The starting design was a nanobody that lay against a largely helical face of its target, a plasmid stabilization system protein from an unclassified Olsenella.

Target: MTYRVLTTPAYEERFSTVLDYRLKYYGRRSAERLVSAQEKAQSLLGGTPFMGTSLVKADTAPEPGALRWVKVERYIAVYRAIEKDEAVVLLDLFHASENWRSRVAGYLRKE

Starting design: QVQLVESGGSLVQPGGSLRLSCAASGRTSGIRIMGWFRQAPGKEREFVAAILLSIGYRNYADSAKGRFTLSRDNTKNTVYLQMNSLKPDDTAVYYCAARTSLFFGRRSEDYDYWGQGTQVTVSS

Modelled complex:
Amino acid sequence: MTYRVLTTPAYEERFSTVLDYRLKYYGRRSAERLVSAQEKAQSLLGGTPFMGTSLVKADTAPEPGALRWVKVERYIAVYRAIEKDEAVVLLDLFHASENWRSRVAGYLRKE
Amino acid sequence: QVQLVESGGSLVQPGGSLRLSCAASGRTSGIRIMGWFRQAPGKEREFVAAILLSIGYRNYADSAKGRFTLSRDNTKNTVYLQMNSLKPDDTAVYYCAARTSLFFGRRSEDYDYWGQGTQVTVSS
Repeated sequence: MTYRVLTTPAYEERFSTVLDYRLKYYGRRSAERLVSAQEKAQSLLGGTPFMGTSLVKADTAPEPGALRWVKVERYIAVYRAIEKDEAVVLLDLFHASENWRSRVAGYLRKE
Repeated sequence: QVQLVESGGSLVQPGGSLRLSCAASGRTSGIRIMGWFRQAPGKEREFVAAILLSIGYRNYADSAKGRFTLSRDNTKNTVYLQMNSLKPDDTAVYYCAARTSLFFGRRSEDYDYWGQGTQVTVSS
């Protein structure tokens, strides 16, 4: 079974900002590499929705709905896999060098 | 409101070529992706190809790779599907579709606007 990959407004806004920036300052090939990396991530997550690193303790089995992340180029895509809907929901996107773990804490409180 | 108008559907012999066009009009500023689906009689509508208009990045179904080429005009309001080496299996109504999200979708539910369709028939 292949899970559908959905995005939130936050994810789309952040991705669009990065895409526009790369197009403006680094050109079309840089923008294309980002889109290609996103396409690959969506394909992998659709086929293996639980592959991302869980944000729970390493010595516990993560729940299927646990908050997870994967890399998309230099960015961290934060997501959940929702088994009952057979869907992956991409929640937000952060540059790997920023303090993204602090920002992700907000999603843990909402859940 | 956005209108999509397809053209170029025709009867053609196997091995032949066709070029489909889709023109978007109305409030088009929110459209990020335009593409094509097709529906053969008795089958579900299936994804063919789509293009991210801002950068020209193209996404093709396996059945279209190598034979079909999707392109856009300078205004980014018209897309073209060049179909080469056509086979009887390509016979279908071809639908233009547009999406306001910048992420490719392959299901018909992922697309926000639809054209009326143009018939492509590949027959001896």

Numbering runs sequentially along each chain, without an antibody scheme. All structures and binding effects described here were computed, and none was measured.

In the binder's CDR2 loop, Ile55 and Tyr57 covered the target's Leu23, Ala31, Glu32, Val35, Ser36 and Glu39, while Asn59 hydrogen-bonded to Glu39. In CDR3, Leu102, Phe103 and Phe104 spanned a neighbouring patch that included target Phe15. Each candidate changed the binder and was compared with the template, the best design up to that point.

The first candidate had lysine in place of Arg32, aspartate in place of Ile55, phenylalanine in place of Tyr57 and serine in place of Asn59. Predicted affinity was far lower, and the binder could not be placed reliably. Putting a negative charge where isoleucine had met target Leu23, Ala31 and Glu32 may have been costly, but the four changes could not be separated.

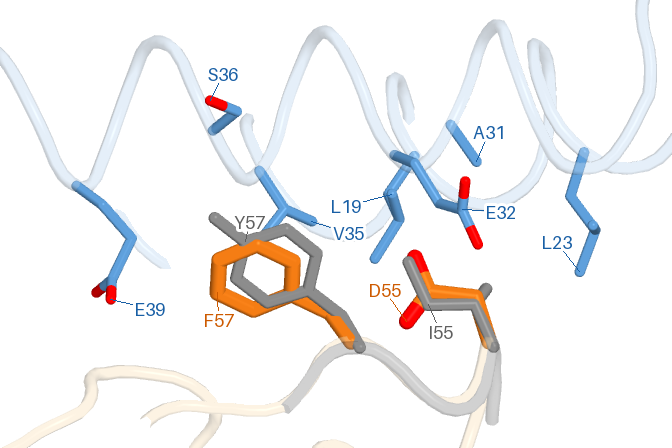
Asp55 and Phe57 overlaid on the earlier pose near target Leu23, Glu32 and Glu39, with old side chains gray, new ones orange and target residues blue. In every panel, a dashed line is a polar contact in that particular model; the text counts only contacts that most of the models share.

With histidine in place of Phe104, the modelled interaction got much weaker. Phenylalanine had rested against target Glu39, which histidine only grazed. The binder shifted and its Asn59 lost the hydrogen bond to that glutamate. A polar ring probably suited Glu39's carbon stem less well.

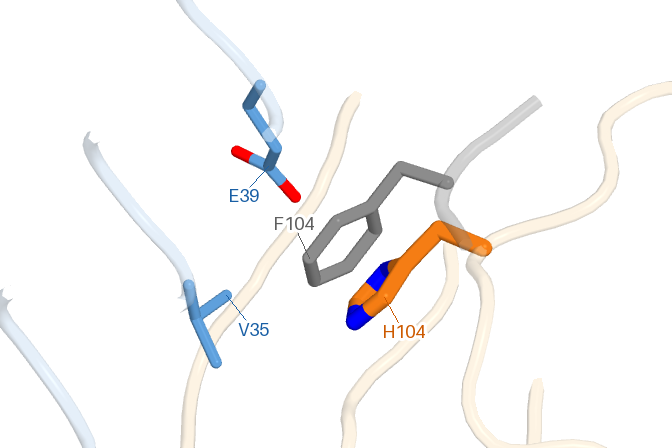
Histidine in place of Phe104, beside target Val35 and Glu39.

Isoleucine in place of Phe103 raised predicted affinity and entered the template. It kept the ring's contacts with target Thr7, Phe15 and Gln38 but gave up Tyr11 and Glu12. The backbone of binder Phe104 gained a hydrogen bond to target Gln42, suggesting that the smaller side chain let the loop settle better.

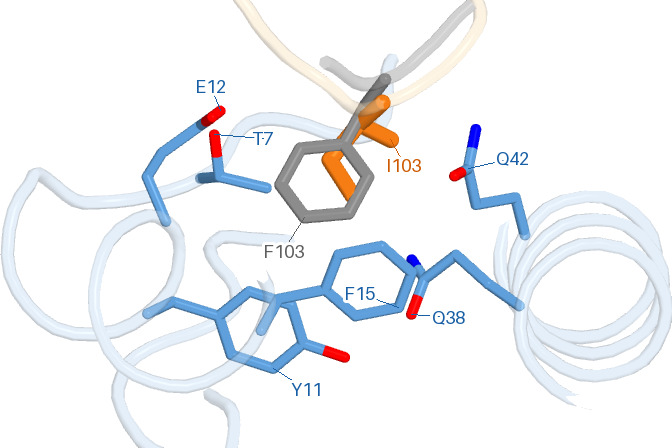
Isoleucine in place of Phe103, among target Thr7, Tyr11, Phe15 and Gln38.

Next came arginine in place of Tyr57 and tryptophan in place of Phe104, and predicted affinity fell sharply. Arginine formed salt bridges with target Glu32 and Glu39. Tryptophan hydrogen-bonded to Glu39 but lost phenylalanine's contact with target Val35, and binder Asn59 lost its hydrogen bond. Attractive new charge pairs evidently did not guarantee a better interface.

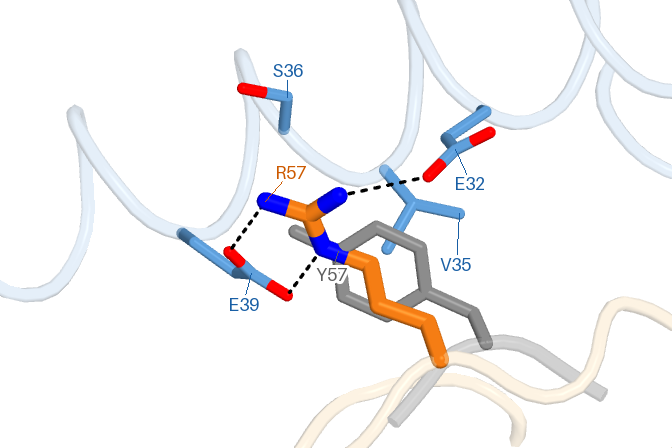
Arginine in place of Tyr57, with target Glu32, Val35, Ser36 and Glu39.

Valine in place of Leu102 made the modelled interaction much weaker. Leucine had lain against target Phe15 and Ser16, whereas with valine no dependable pose emerged. Branching right beside the backbone may have fitted this part of the loop poorly.

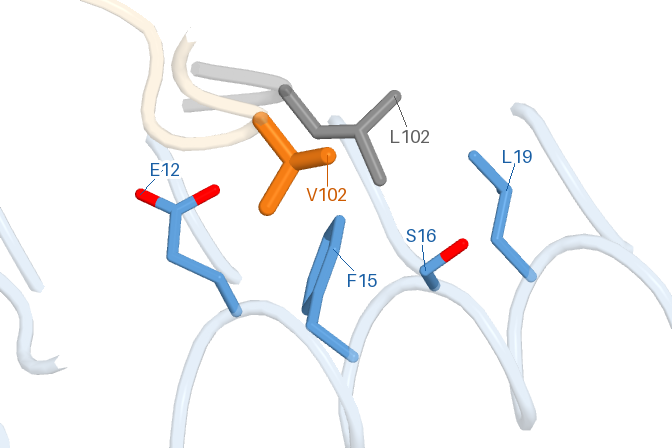
Valine in place of Leu102, overlaid on the earlier pose near target Phe15 and Ser16.

For valine in place of Arg32, in CDR1, predicted affinity was far lower. Arginine had only brushed target Ser16, so its own contacts did not explain the loss. The binder shifted, and its Ile55 and Tyr57 lost some packing. Perhaps a larger side chain helped support the binding loops.

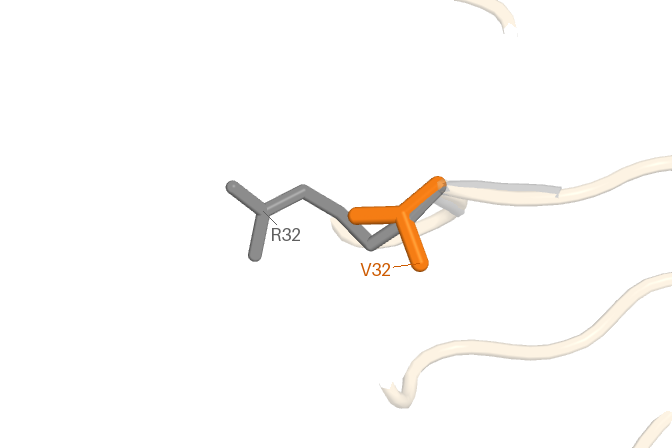
Valine in place of Arg32, with the old binder overlaid on the new pose.

Glutamate in place of Asp110 left predicted affinity about the same, and the template stood. Aspartate had made no lasting contact, and the longer acid just reached target Val5.

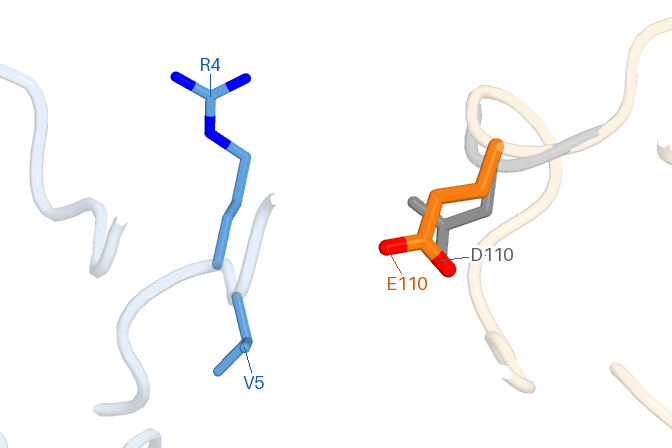
Glutamate in place of Asp110, near target Arg4 and Val5.

Another candidate combined leucine in place of Thr100, proline in place of Leu102, leucine in place of Phe104 and glutamate in place of Ser108. The modelled interaction got stronger, and all four were carried forward. Proline kept target Phe15 and Ser16 and added Leu19, possibly stiffening the loop too. Leu104 kept target Glu39 but lost Val35 and the backbone bond to Gln42, while positions 100 and 108 stayed clear. Binder Arg32 gained a salt bridge to target Asp20, and binder Ser101 lost its hydrogen bond to target Glu12. No single change could be credited.

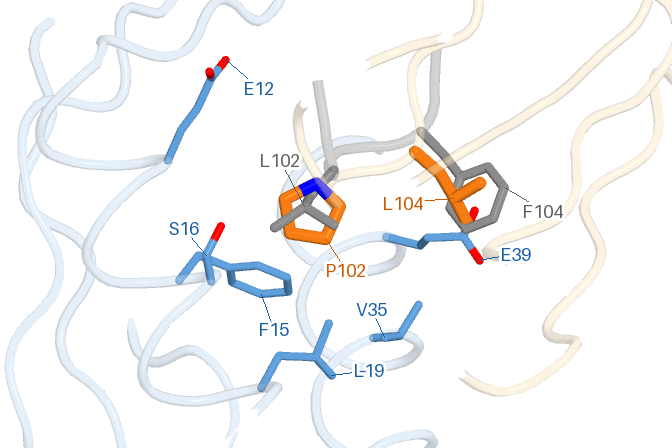
Proline in place of Leu102 and leucine in place of Phe104, with target Phe15, Leu19 and Glu39.

Leucine in place of Ser54, lysine in place of Ile55, histidine in place of Asn59 and lysine in place of Ser101 together lowered predicted affinity greatly. The binder shifted, with Leu54 covering target Ala31 and Glu32, and Lys55 leaving Leu23 and Ala31 to hydrogen-bond to Ser36. His59 still bonded to target Glu39, but binder Tyr57 and Leu104 lost interactions with it, and Lys101 hardly met target Glu12. The added bulk may have unseated the loops.

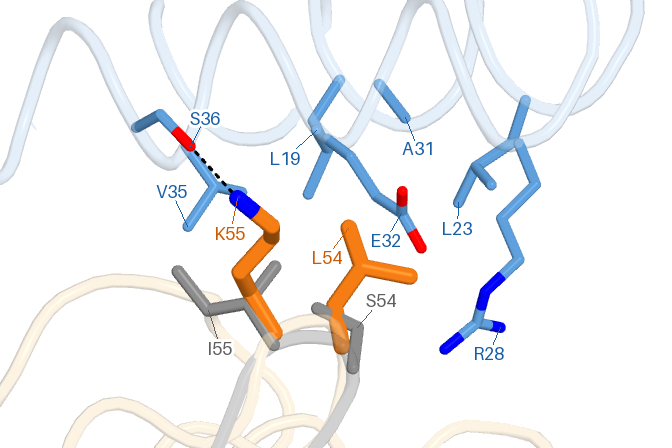
Leu54 and Lys55 near target Ala31, Glu32 and Ser36, with the old binder overlaid on the new pose.

With tyrosine in place of Arg32, the modelled interaction was essentially unchanged, and the template was kept. The salt bridge to target Asp20 disappeared, as did one between binder Arg99 and target Glu12. Binder Ser101 regained its hydrogen bond to Glu12, perhaps compensating.

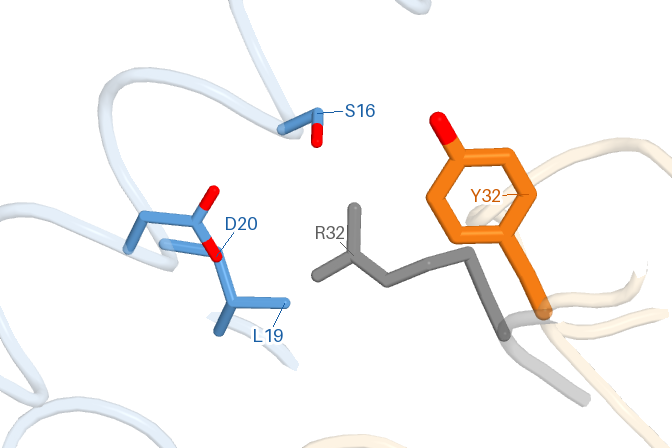
Tyrosine in place of Arg32, near target Ser16, Leu19 and Asp20.

Methionine in place of Arg32 also left predicted affinity level and was not adopted. Like tyrosine, it skimmed target Ser16 and gave up Asp20. Set beside valine on an earlier template, these results suggested that size or shape mattered more here than charge.

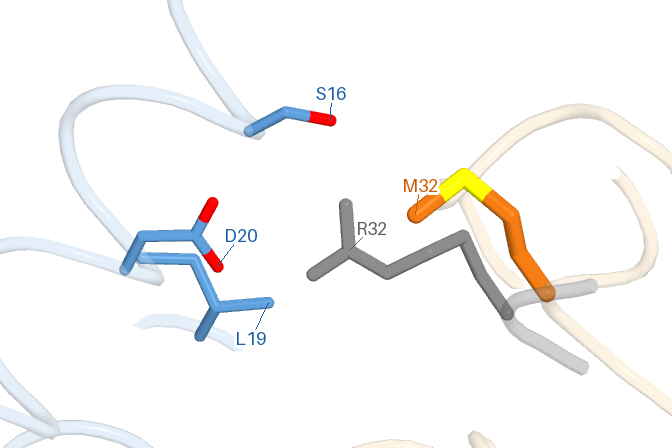
Methionine in place of Arg32, near target Ser16, Leu19 and Asp20.

Tyrosine in place of Asn59 made no clear difference to predicted affinity, so asparagine stayed. Binder positions 57 and 59 both lost their hydrogen bonds to target Glu39, but binder Arg106 formed a salt bridge with it. That glutamate seemed able to trade partners.

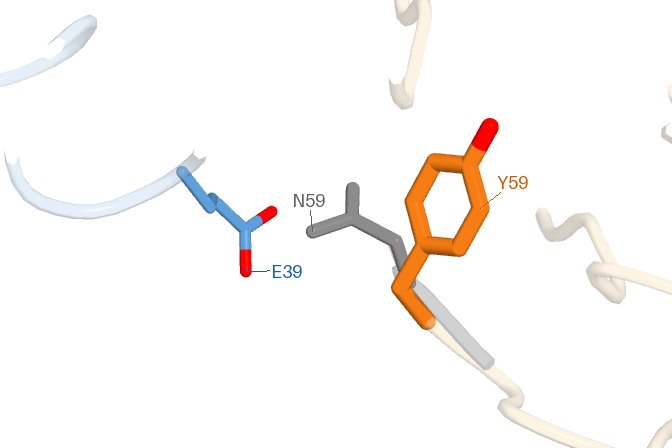
Tyrosine in place of Asn59, near target Glu39.

A candidate with tryptophan in place of Tyr57, tyrosine in place of Arg99, arginine in place of Ser101 and aspartate in place of Pro102 had a far weaker modelled interaction. The binder docked differently, with Trp57 moving to target Ser16, Leu19, Asp20 and Leu23, and positions 99 and 101 abandoning target Glu12. Asp102 left the target's Phe15 patch, probably a poor home for a charge, to pair with Arg28 close to the like-charged Glu32.

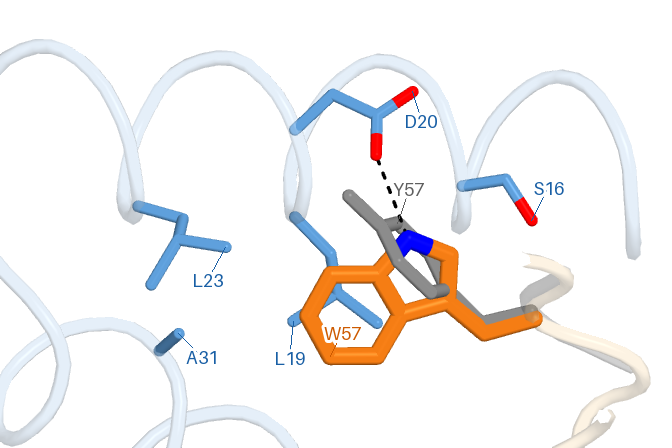
Tryptophan in place of Tyr57 near target Leu19, Asp20 and Leu23, with the old binder overlaid on the new pose.

Predicted affinity was higher with valine in place of Ile55 and serine in place of Gly105, and both joined the template. Valine kept target Ala31 and Glu32 and exchanged Leu23 for Leu19, which binder Pro102 released. Binder Arg32 added a hydrogen bond to target Ser16. Serine made no steady contact but might have restrained the loop, so either change could have contributed.

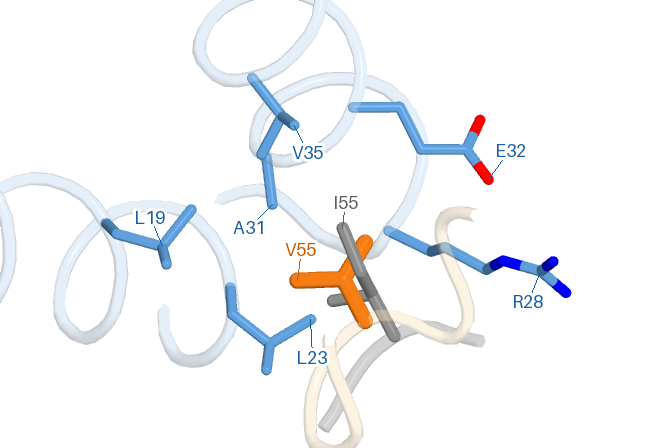
Valine in place of Ile55, among target Leu19, Leu23, Ala31 and Glu32.

Asparagine in place of Val55, with arginine in place of Tyr57, greatly weakened the modelled interaction. No trustworthy pose remained. Both changes put strongly polar groups where the old side chains had covered nonpolar surface, including target Leu19, Ala31 and Val35, a plausible cause of the loss.

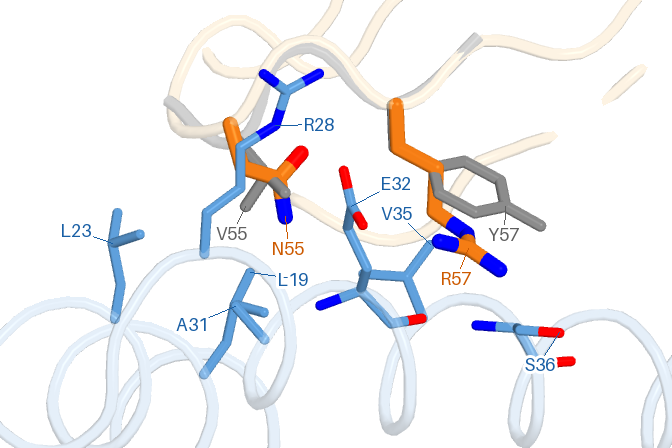
Asn55 and Arg57 overlaid on the earlier pose near target Leu19, Ala31, Glu32 and Val35.

Isoleucine in place of Leu52, arginine in place of Tyr57, isoleucine in place of Pro102 and leucine in place of Ile103 gave much lower predicted affinity. The binder took another pose, in which Ile52 nearly lost target Val35 and Arg57 paired with target Asp20. Positions 102 and 103 left target Phe15 for the helix bearing Glu32. Keeping three of the four positions hydrophobic had not been enough to preserve the fit.

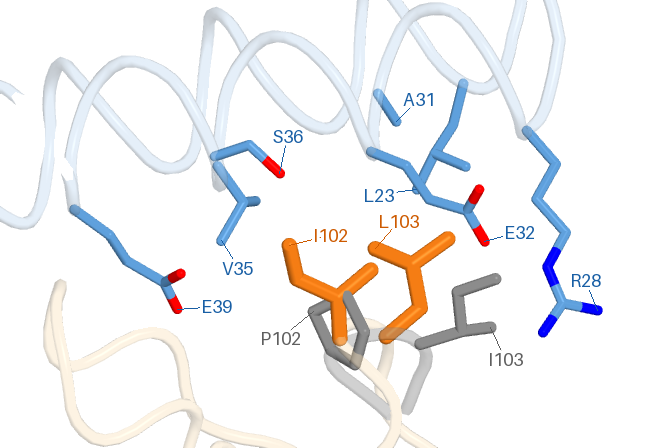
Ile102 and Leu103 near target Ala31, Glu32 and Val35, with the old binder overlaid on the new pose.

The best design overall was the template that had gained Val55 and Ser105, alongside the earlier Leu100, Pro102, Ile103, Leu104 and Glu108. Its predicted affinity was far higher than the starting design's, and its interface was modelled with confidence.

Final design: QVQLVESGGSLVQPGGSLRLSCAASGRTSGIRIMGWFRQAPGKEREFVAAILLSVGYRNYADSAKGRFTLSRDNTKNTVYLQMNSLKPDDTAVYYCAARLSPILSRREEDYDYWGQGTQVTVSS

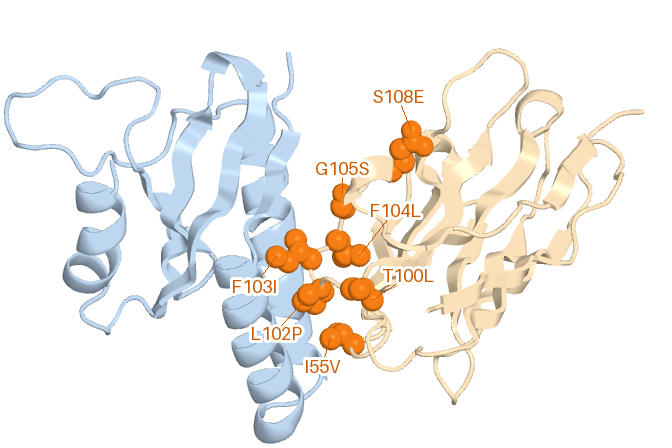
The final complex, with the target pale blue, the binder pale orange and side chains that differ from the start as orange spheres.

For this target, the predictions favor compact nonpolar side chains at the centre of the interface: binder Val55 against target Leu19 and Ala31, Pro102 against Phe15 and Ser16, Ile103 against Thr7, Tyr11, Phe15 and Gln38, and Leu104 against Glu39. Of these, only Ile103 was tested alone. They also favor keeping binder Leu52 on target Val35 and Tyr57 along the helix from Glu32 to Glu39, although neither was changed in isolation. Position 32 appears to need a large side chain, while its salt bridge, that of binder Arg99 and the hydrogen bond of Asn59 look replaceable.

The predictions argue against valine at binder positions 32 or 102 and histidine at 104. With less certainty, since other changes came with them, they disfavor polar or charged residues at 55, arginine at 57 and aspartate at 102. Acidic as this face of the target is, the models favor a close nonpolar fit over added positive charge.